A tryptophan on a strand, flanked by helices and a glycine-containing loop, marks the binding site on the target, a PD-(D/E)XK nuclease domain-containing protein from Hyphomicrobiales.

Target sequence: MSETGGGRANQSGRSLEKMVEGLLLGHGYGKVSKREIQKHIIAGEPVFTTQYLIGQTIYNLDLKIDFFVYHPSKYPDGLIIECKWQQAGGSVDEKYPYLVANLLKTQKSAIIVLDGGGFRPGAQKWLEDQALKNDKLTVFDLVAFTQWANNGNL

The binder is a 70-residue miniprotein that faces this site with its first and third helices.

Starting sequence: QDEDEKEFLSYMSKRMMLLIKSYAKEVAKRNPKSAKKVKKFRRKFEKAKNKNEDEMIKFFMSFTRFAREQ

Predicted complex (target, then binder):
């Protein structure tokens, strides 16, 4: 069983996701099930869902994203939010190139919320460079994401 | 477990305090009447910051709702 190290990393990542969920709720987005989200989009309601099947990876496997967000005027084509937590040691930042490739393949606006403070500098720099190169990709830590949202962007 | 939660709370508490302080400065410029309310949220955060993740998340949701309304 992986009741120790693996559980710790997953729990902190879930906590980051819960913080982002709280931000969405606080900005007036309704949480809906992935099966119901199209109904709410048609109704023009600001909504989000979690663990949403958005399409396929670059390997043609199912691609699930942490958050799919709709706003009738701000994000009429949707917004993807992915959360990555790394505080110390681990393999999270090794997966950034795969994450970026999959997000870019969707051709949707995507935000990566990157926090925990333990990312290798080269990996973080690389990810930030990808965001600079692609208008549809943005990288924030949680504080920056909150500030950006509070400035009217979410 | 308890150590992961303590590390998360410690790290995020520092981050949230910076956020609250930055927001208080912005509010003072745009809407001075709201400065008192931000002080109240700051005090709520001080009480909640080292309790548990659920209380921190509840505070964060309340604060972001308040911030949207300003």
């Amino acid at each position: 069983m992986s009741e120790t190290g693996g559980g710790r990393a997953n729990q902190s990542g879930r906590s980051l996701e819960k913080m982002v969920e709280g931000l969405l709720l606080g900005h007036g987005y309704g949480k809906v099930s992935k099966r119901e989200i199209q109904k709410h989009i048609i109704a023009g309601e600001p909504v989000f869902t979690t663990q949403y099947l958005i399409g396929q990876t670059i390997y043609n496997l199912d691609l699930k994203i942490d958050f799919f967000v709709y706003h009738p005027s701000k994000y009429p084509d949707g917004l993807i939010i992915e959360c990555k937590w790394q505080q110390a040691g681990g393999s999270v930042d090794e997966k950034y190139p795969y994450l970026v490739a999959n997000l870019l393949k969707t051709q949707k606006s995507a935000i990566i919320v990157l926090d925990g403070g333990g990312f290798r500098p080269g990996a973080q720099k690389w990810l930030e460079d990808q965001a600079l190169k692609n208008d549809k990709l943005t990288v924030f830590d949680l504080v920056a994401f909150t500030q950006w949202a509070n400035n009217g962007n979410l | 477990q308890d150590e992961d939660e303590k590390e998360f709370l410690s790290y995020m508490s520092k981050r949230m305090m910076l956020l609250i302080k930055s927001y208080a400065k912005e509010v003072a410029k745009r809407n001075p009447k709201s400065a008192k309310k931000v002080k109240k949220f700051r005090r709520k955060f001080e009480k909640a910051k080292n309790k548990n993740e659920d209380e921190m998340i509840k505070f964060f949701m309340s604060f972001t709702r308040f911030a949207r309304e300003q």

All structures and binding effects here are model predictions, and experiments might show otherwise. Each mutant is made from and compared with the reference, the best design so far.

The E7H mutant is predicted to bind more strongly than the starting design. On the binder's first helix, Glu7 only grazes target Gln87, whereas histidine rests against it and hydrogen bonds to the backbone of target Gly116. A ring offering both a flat face and a polar nitrogen seems to suit these loops. This mutant becomes the reference.

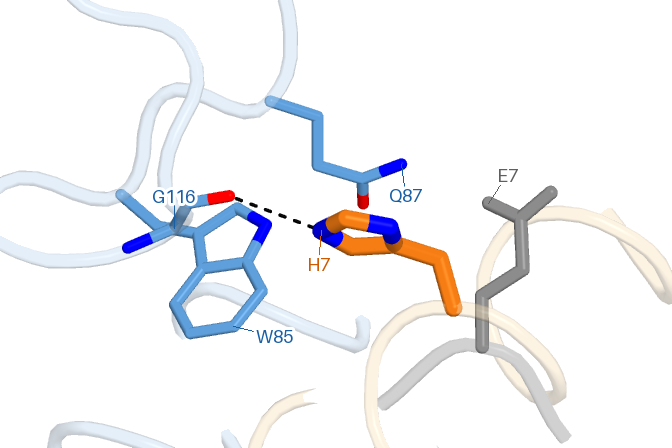
E7H beside target Trp85, Gln87 and Gly116, with the old side chain in gray, the new in orange and target residues in blue. Dashes in these pictures mark polar contacts in a single prediction; the discussion ignores those that don't recur across predictions.

F8L is predicted to be very detrimental to binding. In the reference, binder Phe8 lies against target Ser12, Ser15, Met19 and Trp85. The leucine mutant cannot be placed reliably on the target, perhaps because a smaller, nonaromatic side chain fails to span the space between helix and strand.

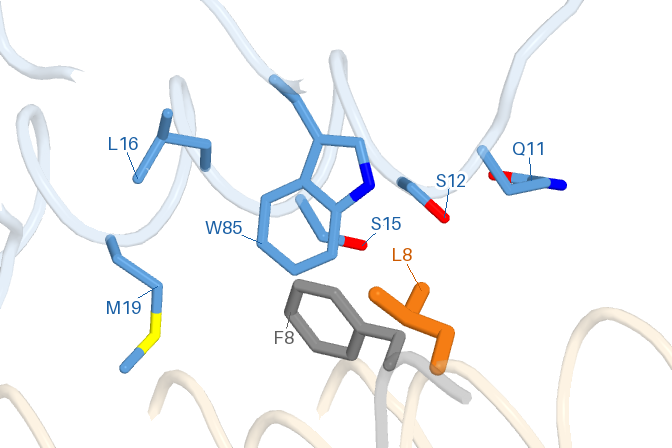
F8L among target Ser12, Ser15, Met19 and Trp85.

Our model suggests that D4S with F8Q hinders recognition of the target. Binder Ser4 loses the aspartate's hydrogen bond to target Gln87, while binder Gln8 meets target Trp85 and Gln87 but leaves the helix that phenylalanine touched. The binder shifts, and its His7 loses hold of the target loops. Either change could contribute.

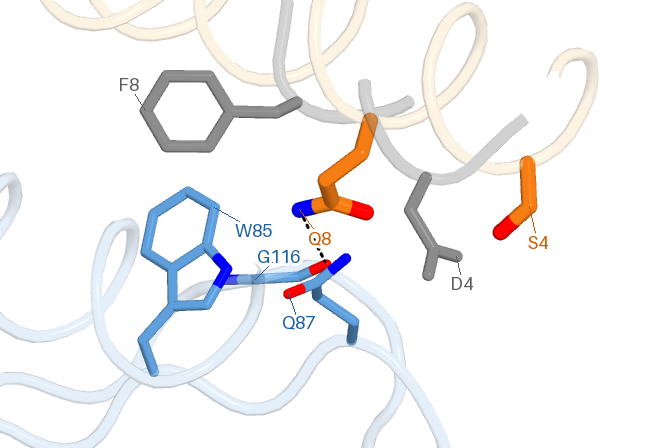
F8Q and D4S near target Trp85, Gln87 and Gly116, with the old binder overlaid on the new pose.

With F8V and Y11W, predicted binding goes down. Binder Trp11 keeps the tyrosine's hydrogen bond to target Asp115 and reaches target Leu16, Met19 and Leu142, but leaves Gly116 and Gly117. Binder Val8 touches only target Ser12, and binder Met12 loses target Trp85 and Leu142. The larger ring apparently cannot make up for the packing lost around it.

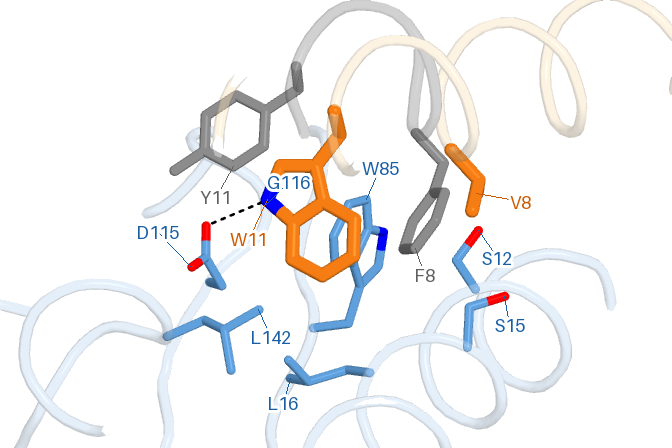
Y11W and F8V near target Ser12, Leu16, Trp85, Asp115 and Leu142.

Computed affinity following R15V and F60L decreases sharply. In the reference, binder Arg15 forms a salt bridge with target Asp141, and Phe60, on the binder's third helix, covers target Met19, Leu23 and Thr146. No dependable complex emerges for the mutant, so the loss of the charge, the ring or both may be responsible.

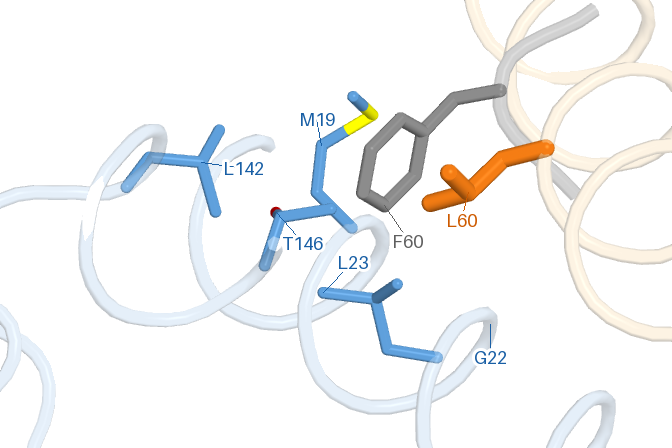
F60L beside target Met19, Leu23, Leu142 and Thr146.

The mutant combining H7S, F8I, M12W and M61Y is expected to bind more weakly than the reference. Binder Ser7 gives up the histidine's loop contacts, and Ile8 hardly reaches the target. Binder Trp12 adds target Leu16 to the methionine's partners, and binder Tyr61 hydrogen bonds to the backbone of target Lys18, but these gains seem insufficient to offset the losses.

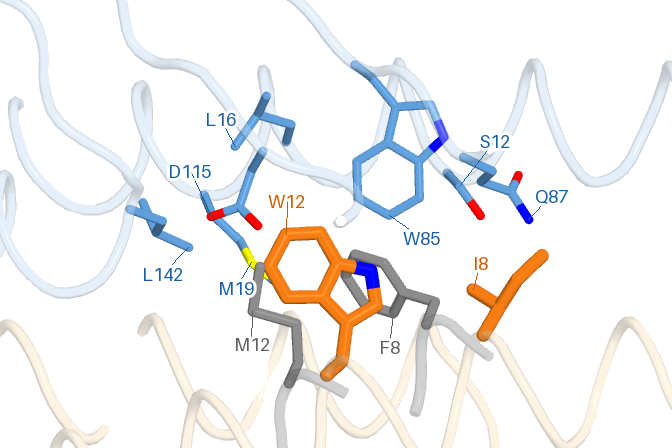
M12W and F8I near target Ser12, Leu16, Met19, Trp85 and Leu142.

L19G with M61V is expected to be detrimental to binding. Glycine removes the contact of binder Leu19 with target Thr146 and Gln147, while binder Val61 keeps target Gly22 but falls short of Leu25. Both new residues also favor helices less than those they replace, which may add to the cost.

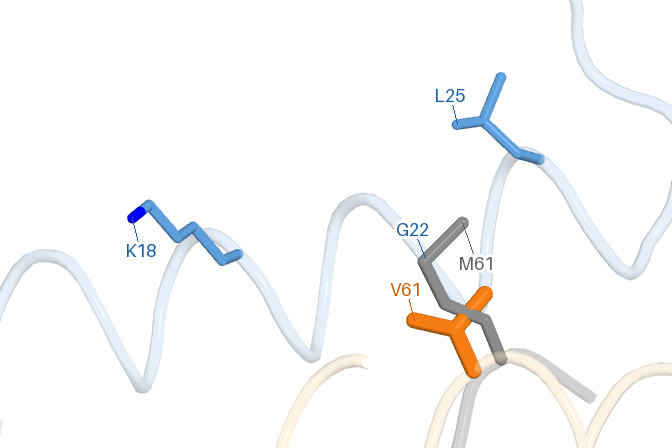
M61V beside target Lys18, Gly22 and Leu25.

Our model suggests that E53L with R65K leaves recognition essentially unaffected. Binder Leu53 trades the glutamate's hydrogen bonds to target Gln11 and Ser15 for packing against Ser15, and binder Lys65 meets target Gly26 more fully than arginine does. Binder His7 loses its hydrogen bond to the target backbone. Gains and losses may cancel, and the reference stands.

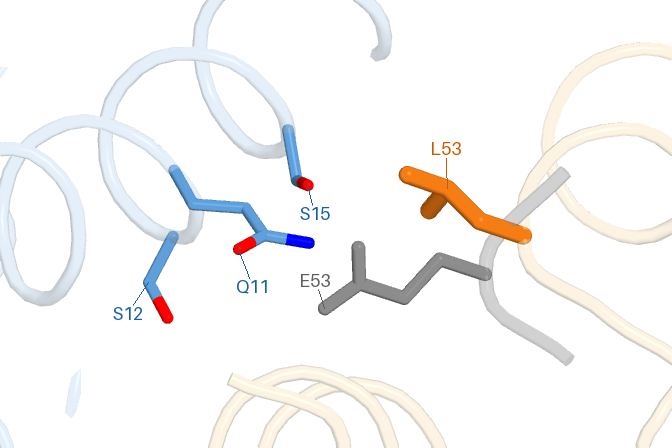
E53L beside target Gln11, Ser12 and Ser15.

With M16Q, binding is expected to go down. Binder Met16 lies against target Met19, which glutamine only brushes. The two side chains are similar in length, so the polar amide is probably a poorer match for this nonpolar patch.

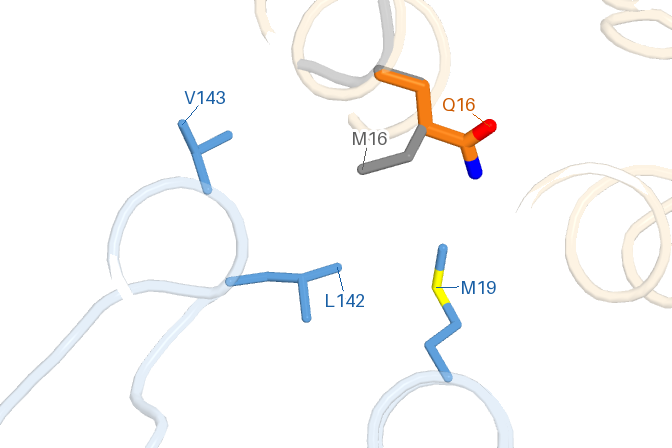
M16Q near target Met19, Leu142 and Val143.

Predicted affinity following M61K and A67M increases. Near the end of the binder's third helix, Met67 settles against target Asn150, which alanine scarcely reaches. Binder Lys61 retains target Gly22 and releases Leu25, while binder Leu19 and Ile57 gain contact with target Val143 and Met19, respectively. The methionine's reach is a plausible explanation, although neither change is tested alone. Both enter the reference.

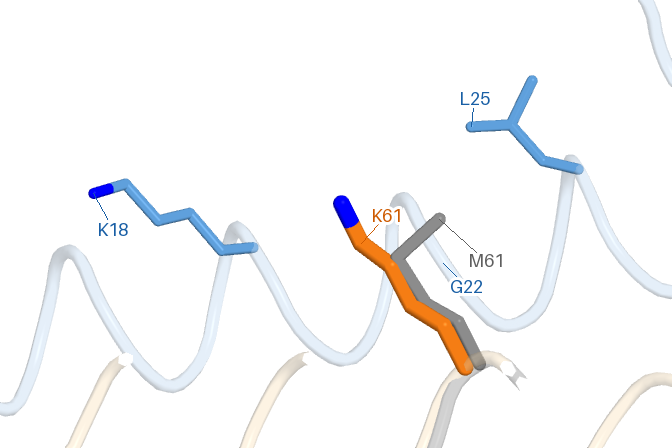
M61K beside target Lys18, Gly22 and Leu25.

The mutant carrying Y11W, R15K, D54E and R65E is predicted to show weaker binding than the reference. Binder Trp11 preserves most of the tyrosine's interactions, and binder Lys15 pairs with target Asp115 and Asp141. On the binder's third helix, Glu54 loses a marginal contact with target Lys18, and Glu65 rests on target Gly26. These contacts do not explain the decline.

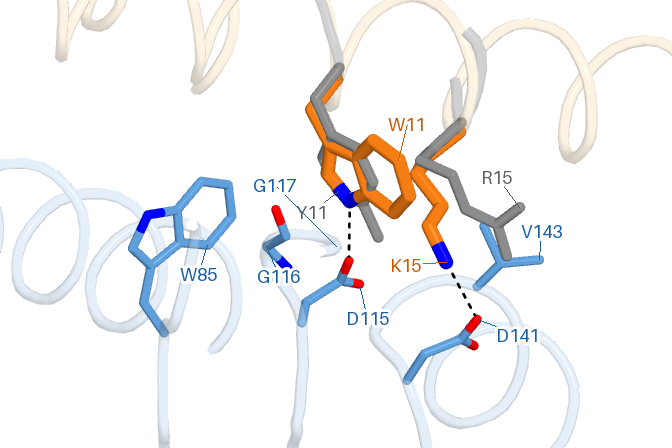
Y11W and R15K near target Trp85, Asp115, Gly116 and Asp141.

M12I with S22G is predicted to be highly detrimental to binding. Binder Met12 spans target Met19, Trp85 and Leu142, of which isoleucine retains only Trp85. Glycine removes the hydrogen bond from binder Ser22 to target Gln147, and binder Asp4 and His7 also lose hydrogen bonds. Shorter reach and a more flexible backbone may together loosen the first helix.

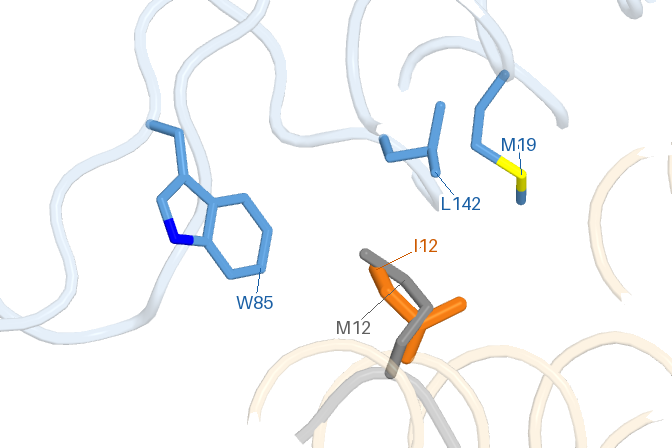
M12I among target Met19, Trp85 and Leu142.

Our model suggests that D4E, Y11H, R15F and E53A together greatly hinder recognition. Binder Glu4 hydrogen bonds to target Ser12 instead of Gln87, and binder His11 keeps the bond to target Asp115 but no longer covers the glycine loop. Binder Phe15 exchanges the salt bridge for packing against target Leu142, Val143 and Thr146, while binder Ala53 cannot bond to target Ser15. The lost polar interactions and loop coverage may outweigh the new packing.

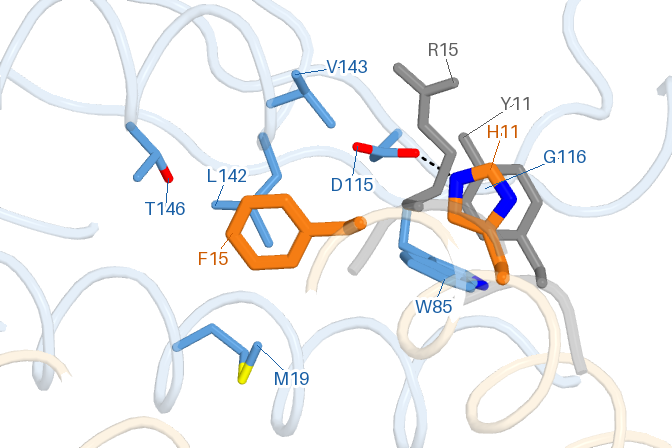
Y11H and R15F near target Trp85, Asp115, Leu142, Val143 and Thr146.

With R15F and E53Y, modelled binding falls steeply. Bulky rings replace binder Arg15, which pairs with target Asp141, and binder Glu53, which hydrogen bonds to target Ser15. The mutant's position on the target is uncertain. Since leucine is tolerated at binder position 53, the missing salt bridge or the added bulk seems a likelier cause than the missing glutamate.

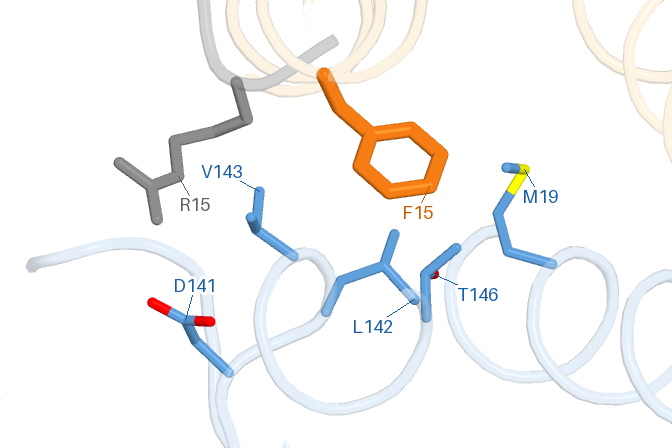
R15F near target Asp141, Leu142 and Val143.

Predicted affinity following R15K is maintained. Binder Lys15 preserves the salt bridge to target Asp141, also pairs with Asp115 and leans on Val143. Either positive side chain appears to serve beside these acidic residues, and the reference keeps arginine.

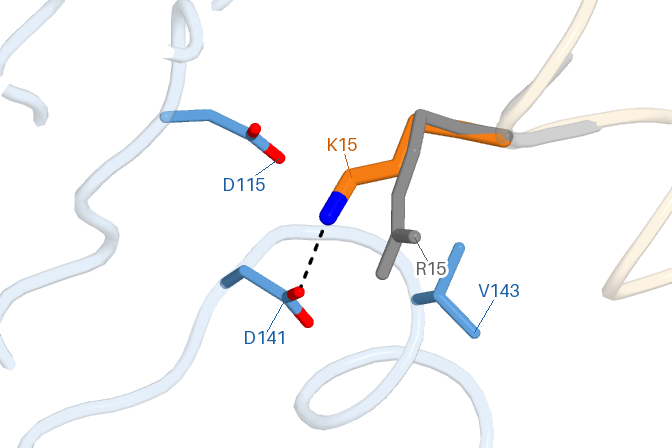
R15K beside target Asp115, Asp141 and Val143.

The mutant with M12V and L19E is expected to bind much more weakly than the reference. Binder Val12 still touches target Met19 and Trp85 but loses Leu142. Binder Glu19 hydrogen bonds to target Gln147 in place of the leucine's packing against Val143 and Thr146. Binder Phe60 also parts from target Leu142, suggesting that new polar contacts poorly replace nonpolar coverage of this target helix.

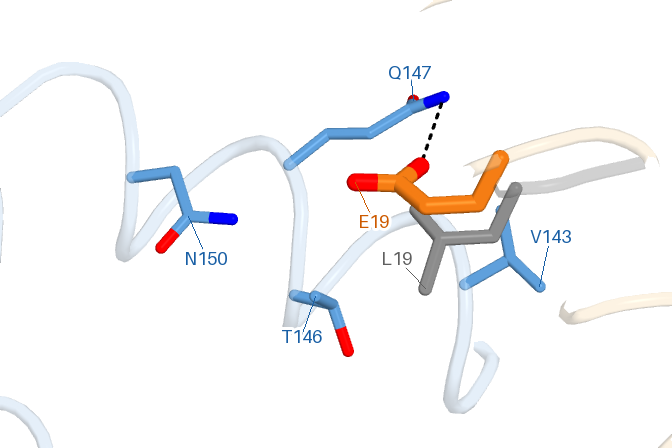
L19E near target Val143, Thr146 and Gln147.

The combination of F8Y, R15M, E53F and R65V is predicted to be severely detrimental to binding. It adds a hydroxyl to the binder ring that meets target Trp85, removes the partners of target Asp141 and Ser15, and shortens a side chain near target Gly26. No trustworthy arrangement of the complex results, and the individual effects cannot be separated.

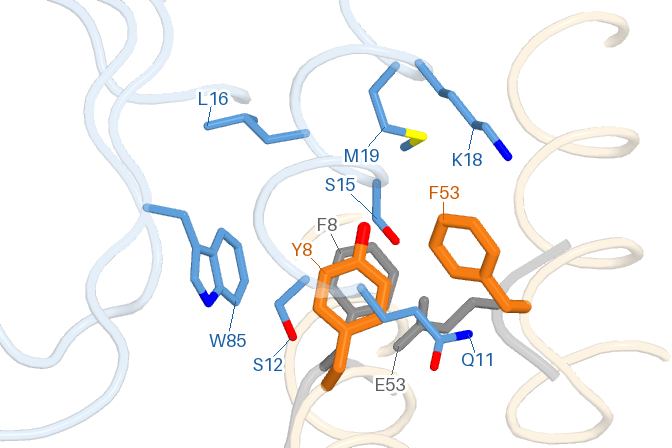
F8Y and E53F near target Gln11, Ser12, Ser15, Met19 and Trp85.

Our model suggests that D2T, D4E, I57V and F60Y together enhance recognition. Binder Tyr60 loses target Leu23 but stays against Met19, Leu142 and Thr146, adding a hydrogen bond to the threonine. Binder Glu4 leaves target Gln87 to bond with the backbone of Gln11 and Ser12. Binder Val57 keeps the isoleucine's partners, position 2 remains without lasting contact, and binder Asp54 gains a salt bridge to target Lys18. The added polar interactions plausibly help, though no single change can be credited.

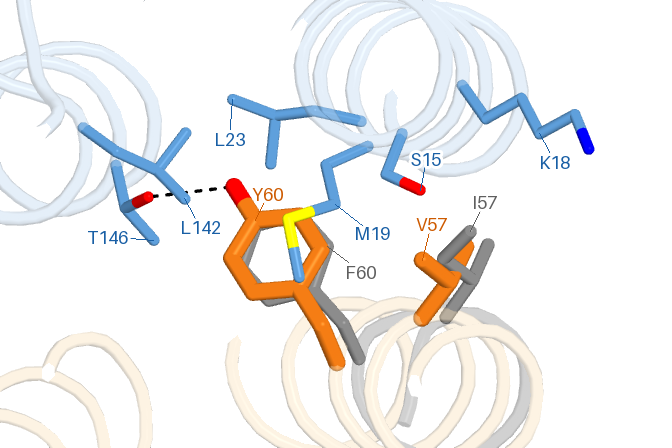
F60Y and I57V near target Ser15, Lys18, Met19, Leu142 and Thr146.

This mutant becomes the reference and is the best design overall. It carries D2T, D4E, E7H, I57V, F60Y, M61K and A67M, and is predicted to bind far better than the starting design, with a confidently modelled interface.

Final sequence: QTEEEKHFLSYMSKRMMLLIKSYAKEVAKRNPKSAKKVKKFRRKFEKAKNKNEDEMVKFYKSFTRFMREQ

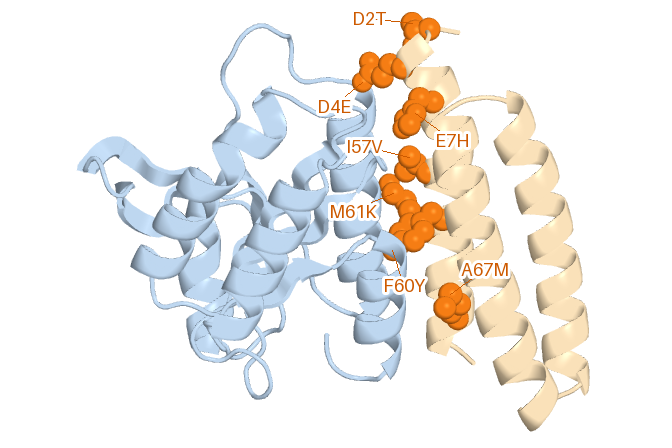
The final complex, with the target in pale blue, the binder in pale orange and side chains that differ from the start as orange spheres.

Against this target, the predictions favor a first helix that packs around target Trp85, Met19 and Leu142, with phenylalanine at binder position 8 and methionines at 12 and 16. They favor binder His7 and Tyr11 at the glycine loop, arginine or lysine at 15 facing target Asp141, and leucine at 19 against target Val143 and Thr146. Single changes support the choices at 7, 8, 15 and 16, while the rest are inferred from combinations.

Those combinations favor glutamate at binder position 4 to reach the target backbone, tyrosine at 60 to both pack and hydrogen bond, and methionine at 67 to reach target Asn150. Binder positions 53, 57, 61 and 65 accept some variation. The predictions disfavor replacing binder Phe8, removing the positive charge at 15, placing short branched residues at 12, making 16 polar, or exchanging Leu19 for glycine or glutamate.